# A helical minibinder against an ArsR-type domain

The starting design is an 81-residue minibinder that sets three helices against its target, an HTH arsR-type domain-containing protein from the Terrabacteria group. All structures and binding effects described here are computed, not measured.

Target: MAEENATSQPTHAVCESDGMPEEELLYDLADLFKVFSDTTRIKILYALMSDELSVNDLAEAIGTSQSAVSHQLRILKQSHLVKFRRDGRNIHYSLADDHVLTILDQGLTHICE

Starting binder: MEEALEMLAELAEIEIKLEEEGELTEDDIETAIELIAILVNQIDDEDIIKIFEDVTEEELPEKFKELLEALSEKVKKEINQ

Backbone model:
Amino acid sequence: MAEENATSQPTHAVCESDGMPEEELLYDLADLFKVFSDTTRIKILYALMSDELSVNDLAEAIGTSQSAVSHQLRILKQSHLVKFRRDGRNIHYSLADDHVLTILDQGLTHICE
Amino acid sequence: MEEALEMLAELAEIEIKLEEEGELTEDDIETAIELIAILVNQIDDEDIIKIFEDVTEEELPEKFKELLEALSEKVKKEINQ
């Protein structure tokens, strides 16, 4: 039986495991870190920490083209690290949740120790 | 302008999918809205803005070809200037 206990009543978070996580979850975790493995994407995430920003604002904030920012935002959105809100013709990007900066802060803490 | 042409090409691929399948996924609709919004703000054409700003996600498939043709025409004009 290769099926998970998907609908059984868990008394725990879905992503918790005894010792080694399931292999599929390990692949997802590795993919997540690949998304963080890019300086431009990290700059975008930090630029969004305080407020929503448009593509134009992000391009100005990090010093690159709107096309490059849009490309990276689509990667970040696909990985559920950012979201957008539409207001008429305008698109405003923000961080998907608080975990994004927590991950970055832990990484920086490690590097600066 | 080369970035605009890449975004138009991506929109054209989504439009072909719409014509072949008769519908768009929610992900395709979000991608289309995102790319159209970027192009609309770069071109800053009052007629295109008016069409786009009031289009809902439910209406997007019906308006998609009109928006794409209008954006494509304006991008081509700016390249030829």

On the binder's first helix, E3 rests against target S67 and E10 forms a salt bridge with target R74. The second helix runs past target K77, Y93, I91, V55 and Q66. Its end and the third helix meet the target's strand and loop from R86 to R89. Each variant is built on the working design, the best so far, and compared with it.

## F52H

Does F52H loosen the binder's hold on the target? Yes, the predicted hold is far weaker.

F52, on the third helix, lies against target R86 and R89 and makes a backbone hydrogen bond to R86. With histidine, no reliable placement emerges. The smaller, more polar ring probably covers the arginine side chains less well.

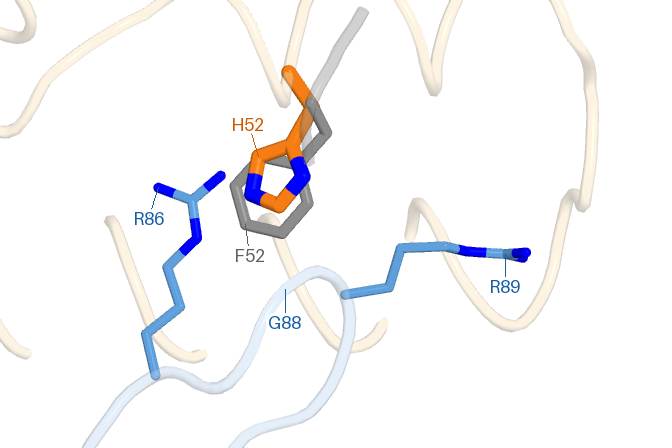
F52H near target R86, G88 and R89, with the old side chain gray, the new one orange and target residues blue. Each close-up shows one of several predicted models, with close polar atoms joined by dashes; some don't hold up in repeat predictions, and the text doesn't count them.

## V40P + Q42R

Does V40P + Q42R improve binding? No, a large regression is predicted.

On the second helix, V40 grazes target R89 and Q42 hydrogen-bonds to target Q66. The variant's position is uncertain. Proline may disrupt the helix, and arginine adds positive charge near an arginine-rich surface, but their effects cannot be separated.

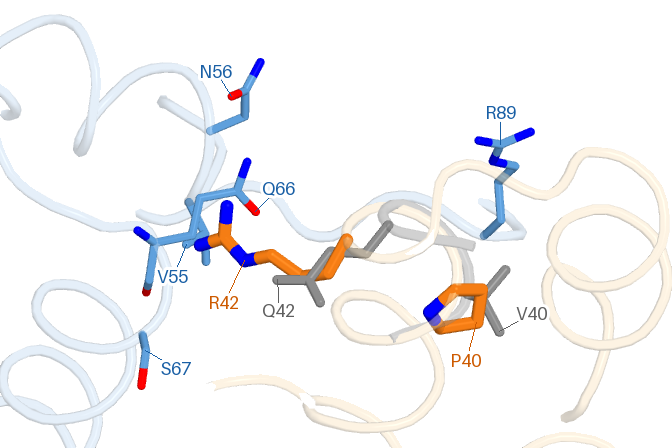
V40P + Q42R laid onto the earlier pose, near target V55, N56, Q66, S67 and R89.

## F52Y + E53A

Would F52Y + E53A bind more weakly than the working design, or more strongly? More weakly, the prediction suggests.

Tyrosine adds a hydroxyl to the ring beside target R86 and R89, while alanine trims a side chain that touches target G88. No dependable pose results, and either substitution could be responsible.

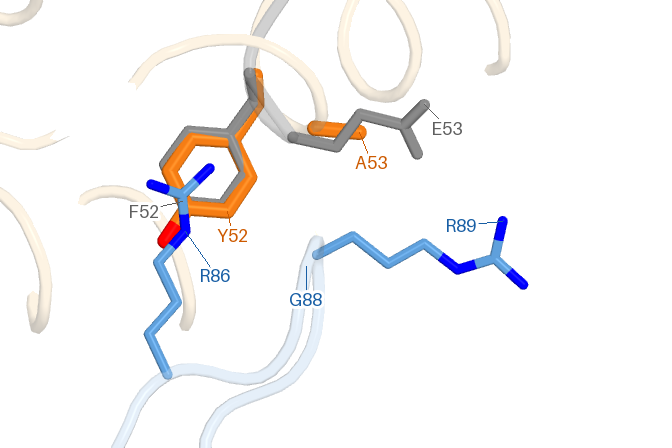
F52Y + E53A beside target R86, G88 and R89.

## N41R + F52H

Does N41R + F52H retain less affinity? Yes, far less is predicted.

N41, on the second helix, hydrogen-bonds to target R89, including its backbone. Arginine would bring like charges together, though the complex is too uncertain to show this. F52H is already costly alone, so the effect of N41R is unknown.

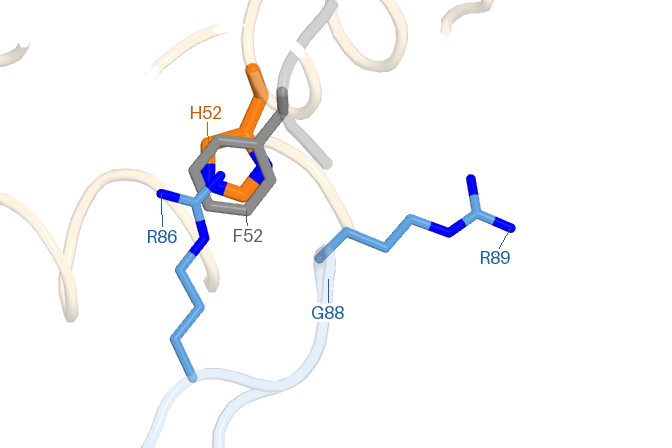
F52H, from the N41R + F52H variant, beside target R86, G88 and R89.

## I33M + N41L

Does I33M + N41L reduce the binder's grip? Yes, the modelled grip falls sharply.

I33, on the second helix, only brushes target F84, R86 and I91. Leucine at 41 cannot make asparagine's side-chain hydrogen bonds, a plausible cause, but the pose is unresolved and I33M may contribute.

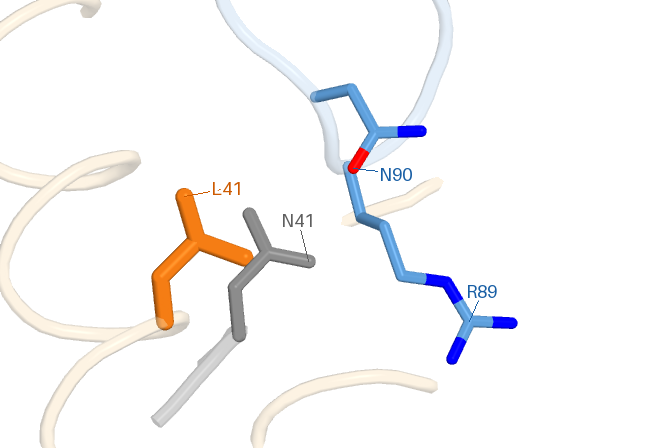
N41L beside target R89 and N90.

## A37E

Is A37E an improvement? No, predicted binding is neither better nor worse.

A37, on the second helix, sits against target I91. Glutamate keeps that contact and reaches target N90. Binder T31 meets R74 and binder N41 gains a hydrogen bond to N90, but the bonds from N41 to the R89 backbone and from binder E34 to Y93 disappear. Gains and losses seem to cancel, and alanine stays.

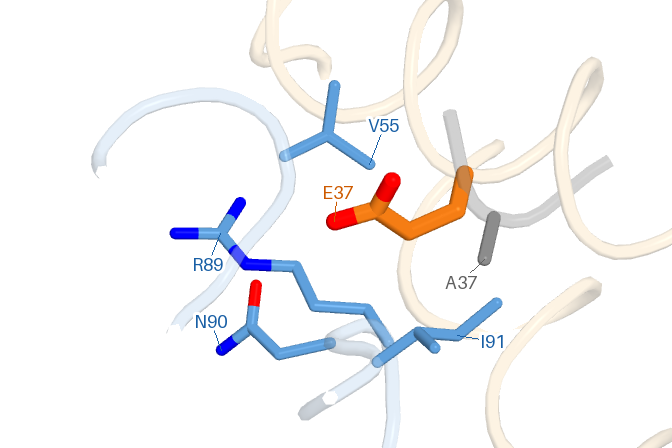
A37E among target V55, R89, N90 and I91.

## E3D

Would E3D bind more weakly or more strongly? Much more strongly, by prediction.

Aspartate keeps glutamate's contact with target S67 and adds a hydrogen bond to its backbone. S67 lies near the start of a helix, where backbone NH groups are often free, and the shorter side chain probably positions its carboxylate well to accept that bond. Binder T31 also meets target R74, and binder I38 meets Q66. E3D enters the working design.

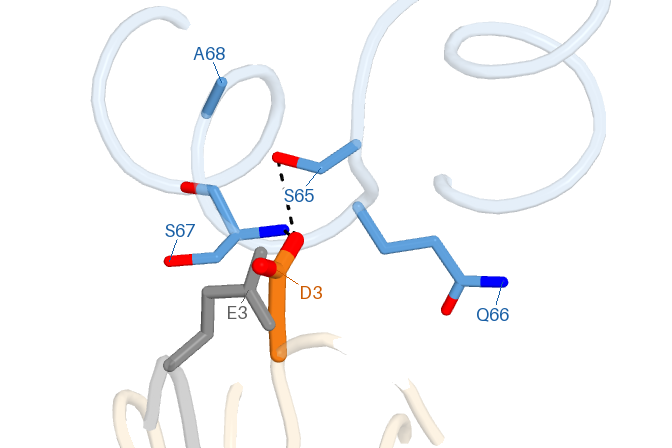
E3D beside target S65, Q66, S67 and A68.

## A37W

Does A37W leave the binder with less affinity? Yes, its computed affinity is far lower.

Tryptophan extends beyond target I91 to R86 and R89. However, binder F52 loses both its contact and its backbone hydrogen bond with R86, and binder V40 leaves R89. Since glutamate is tolerated here, the likely problem is a bulky ring crowding out its neighbours.

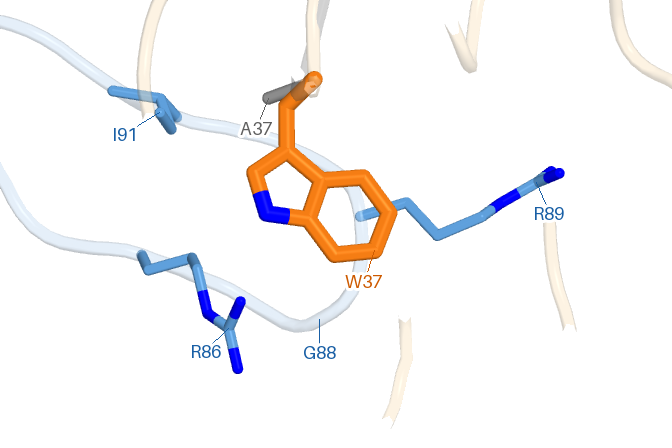
A37W among target R86, G88, R89 and I91.

## E30D

Does E30D weaken the hold? No, the predicted hold is essentially unaffected.

E30, on the second helix, forms a salt bridge with target K77 and touches F84. Aspartate does both, and binder D3 picks up a contact with target S65. Either acid apparently reaches the flexible lysine. The working design keeps E30.

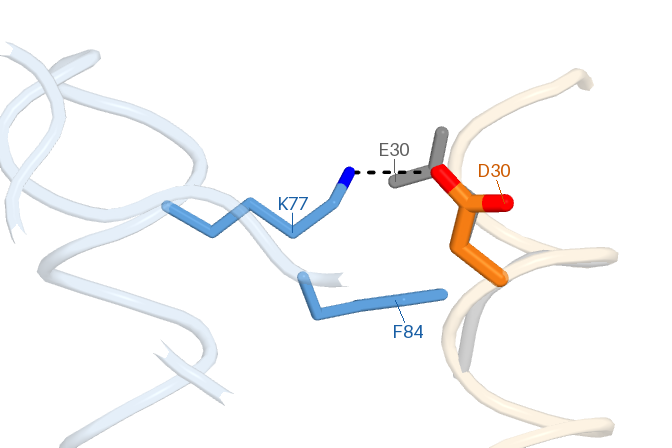
E30D beside target K77 and F84.

## E15Q

Does E15Q represent a gain in binding? No, modelled binding stays about level.

Neither side chain at this first-helix position makes lasting contact with the target, which probably explains why removing the charge matters little. E15 remains.

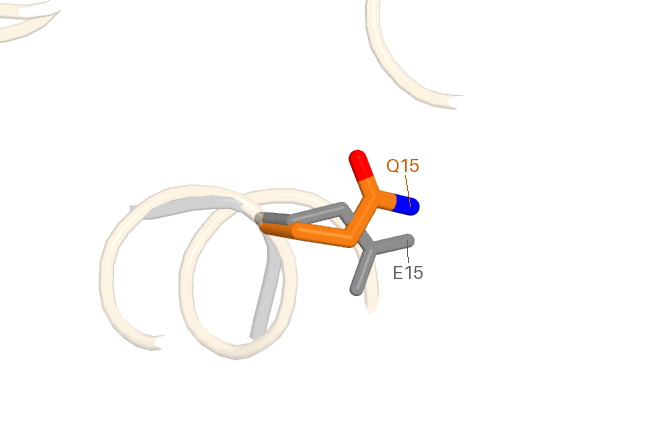
E15Q, with no target residue close enough to draw.

## D3F

Would D3F be the weaker binder or the stronger? Far weaker, according to the prediction.

Phenylalanine gives up S67 and its backbone hydrogen bond, lying against target S70 and H71 instead. The second helix shifts: binder E34 and L35 gain contacts with K77 and R74, while T31, E34 and I38 lose contacts with R74, Y93 and V55, respectively. The ring seems a poor substitute for a short polar anchor.

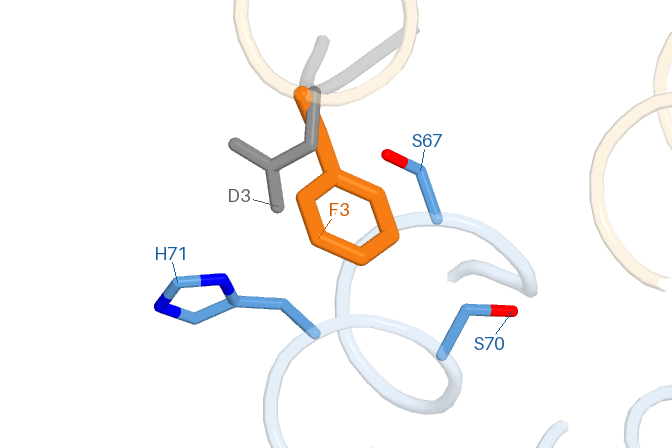
D3F near target S67, S70 and H71, with the old binder laid onto the new pose.

## D3W

Does D3W retain less affinity than the working design? Yes, much less is expected.

Tryptophan still touches target S67 but lacks the backbone hydrogen bond. Binder E34 and L35 gain the same contacts as with D3F, while T31 leaves R74 and I38 leaves V55 and Q66. Touching S67 is apparently not enough.

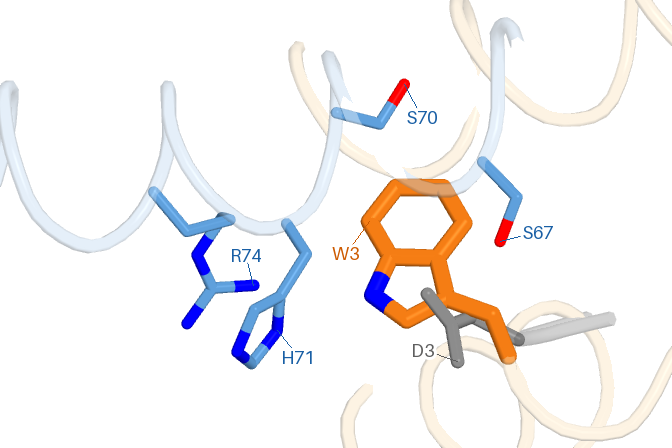
D3W near target S67, S70, H71 and R74, with the old binder laid onto the new pose.

## D3L + E34D

Does D3L + E34D loosen the hold? Yes, the computed hold drops steeply.

Leucine touches target S67 without bonding to it. On the second helix, D34 keeps glutamate's hydrogen bond to target Y93 and adds one to S70, but no longer touches I91. Binder I38 and Q42 both lose target Q66. The result fits the other replacements of D3, though E34D may share the blame.

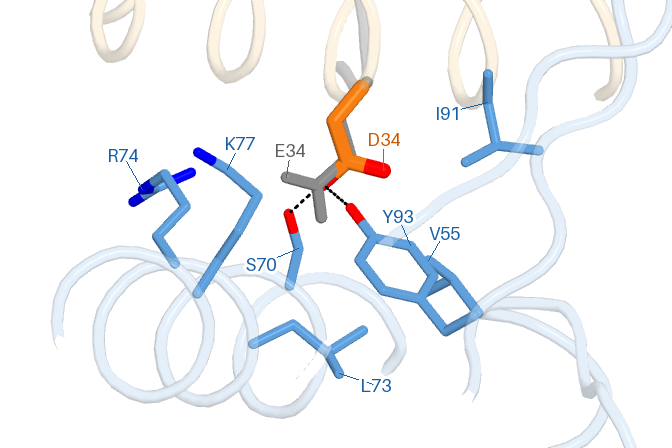
E34D among target V55, S70, R74, K77, I91 and Y93.

## E34D + T56V

Does E34D + T56V bind better? No, the prediction is a major regression.

T56, in a binder loop, only skims target R86, whereas E34 engages I91 and Y93. The variant cannot be placed reliably. Both variants containing E34D fare badly, which casts suspicion on the shorter acid without isolating it.

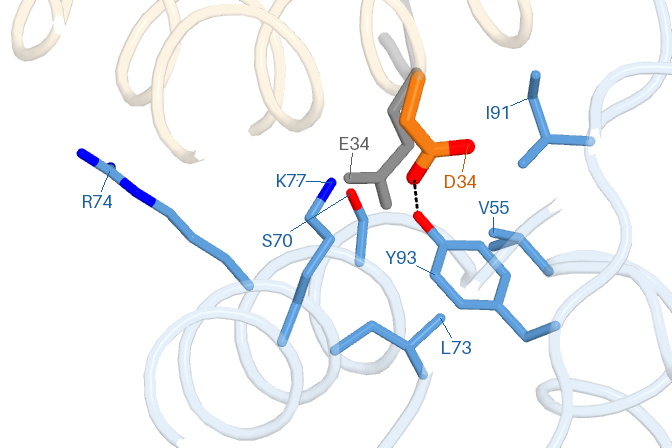
E34D, from the E34D + T56V variant, near target S70, R74, K77, I91 and Y93.

## E53N

Would E53N bind more weakly or more strongly? Probably neither; the predictions are roughly equal.

Asparagine keeps the third helix's contact with target G88 and adds a hydrogen bond to the R89 backbone, while binder N41 settles against R89. These additions bring no evident benefit, perhaps because a negative charge near the arginines is lost. E53 stays.

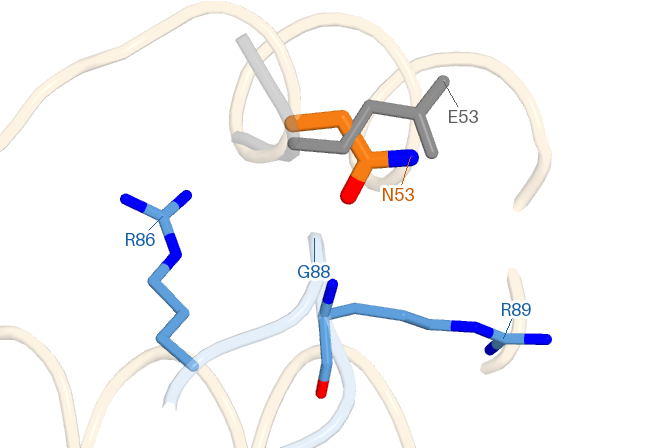
E53N beside target R86, G88 and R89.

## L35M

Does L35M retain less affinity? Yes, it is predicted to retain less.

At this second-helix position, leucine and methionine alike only brush target S70 and R74, so the contacts do not explain the decline. Leucine is kept.

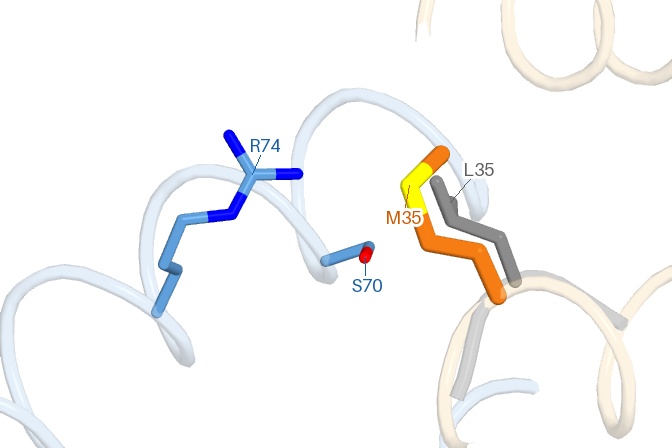
L35M near target S70 and R74.

## M7F + D27N

Does M7F + D27N reduce the binder's hold? No, the predicted hold becomes firmer.

On the first helix, M7 touches target S67, and phenylalanine covers both S67 and Q66, while binder I38 loses Q66. On the second helix, D27 has no lasting target contact, and N27 grazes K77 and Q78. The ring's broader coverage may help, but neither substitution is tested alone. Both are carried forward.

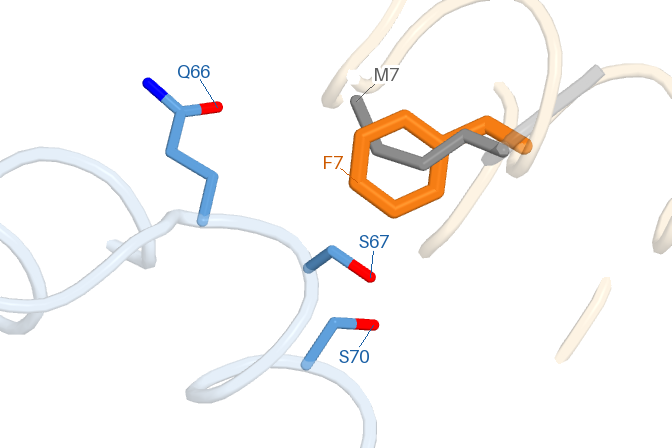
M7F beside target Q66, S67 and S70.

## The resulting design

The best design combines E3D + M7F + D27N. It is predicted to bind far better than the start, with a confidently modelled interface.

Final binder: MEDALEFLAELAEIEIKLEEEGELTENDIETAIELIAILVNQIDDEDIIKIFEDVTEEELPEKFKELLEALSEKVKKEINQ

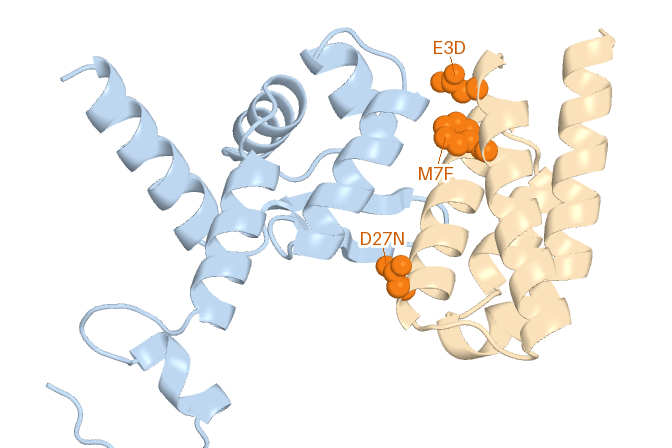
The final complex, with the target pale blue, the binder pale orange and side chains that differ from the start as orange spheres.

## What this target wants

At the target helix beginning with Q66 and S67, the predictions favor aspartate at binder position 3, bonded to the S67 backbone, over glutamate or aromatic rings. Phenylalanine at 7 is favored in combination with N27. Binder E6 hydrogen-bonds to S67 and H71, and Q42 to Q66.

Along the target's basic surface, the favored design presents acids: E10 to R74, E30 and E34 to K77, and D44 to R89. Position 30 accepts either acid, while glutamate is the safer choice at 34, where it also bonds to Y93.

Around target R86 and R89, the predictions favor keeping F52 for its nonpolar ring and N41 for its hydrogen bonds, though N41 is never changed alone. Nearby, A37 and I38 fit against target I91 and V55. They disfavor histidine at 52, tryptophan at 37 and methionine at 35, and general chemistry warns against proline within the second helix. Extra contacts appear to be of little use when they displace those already holding the interface together.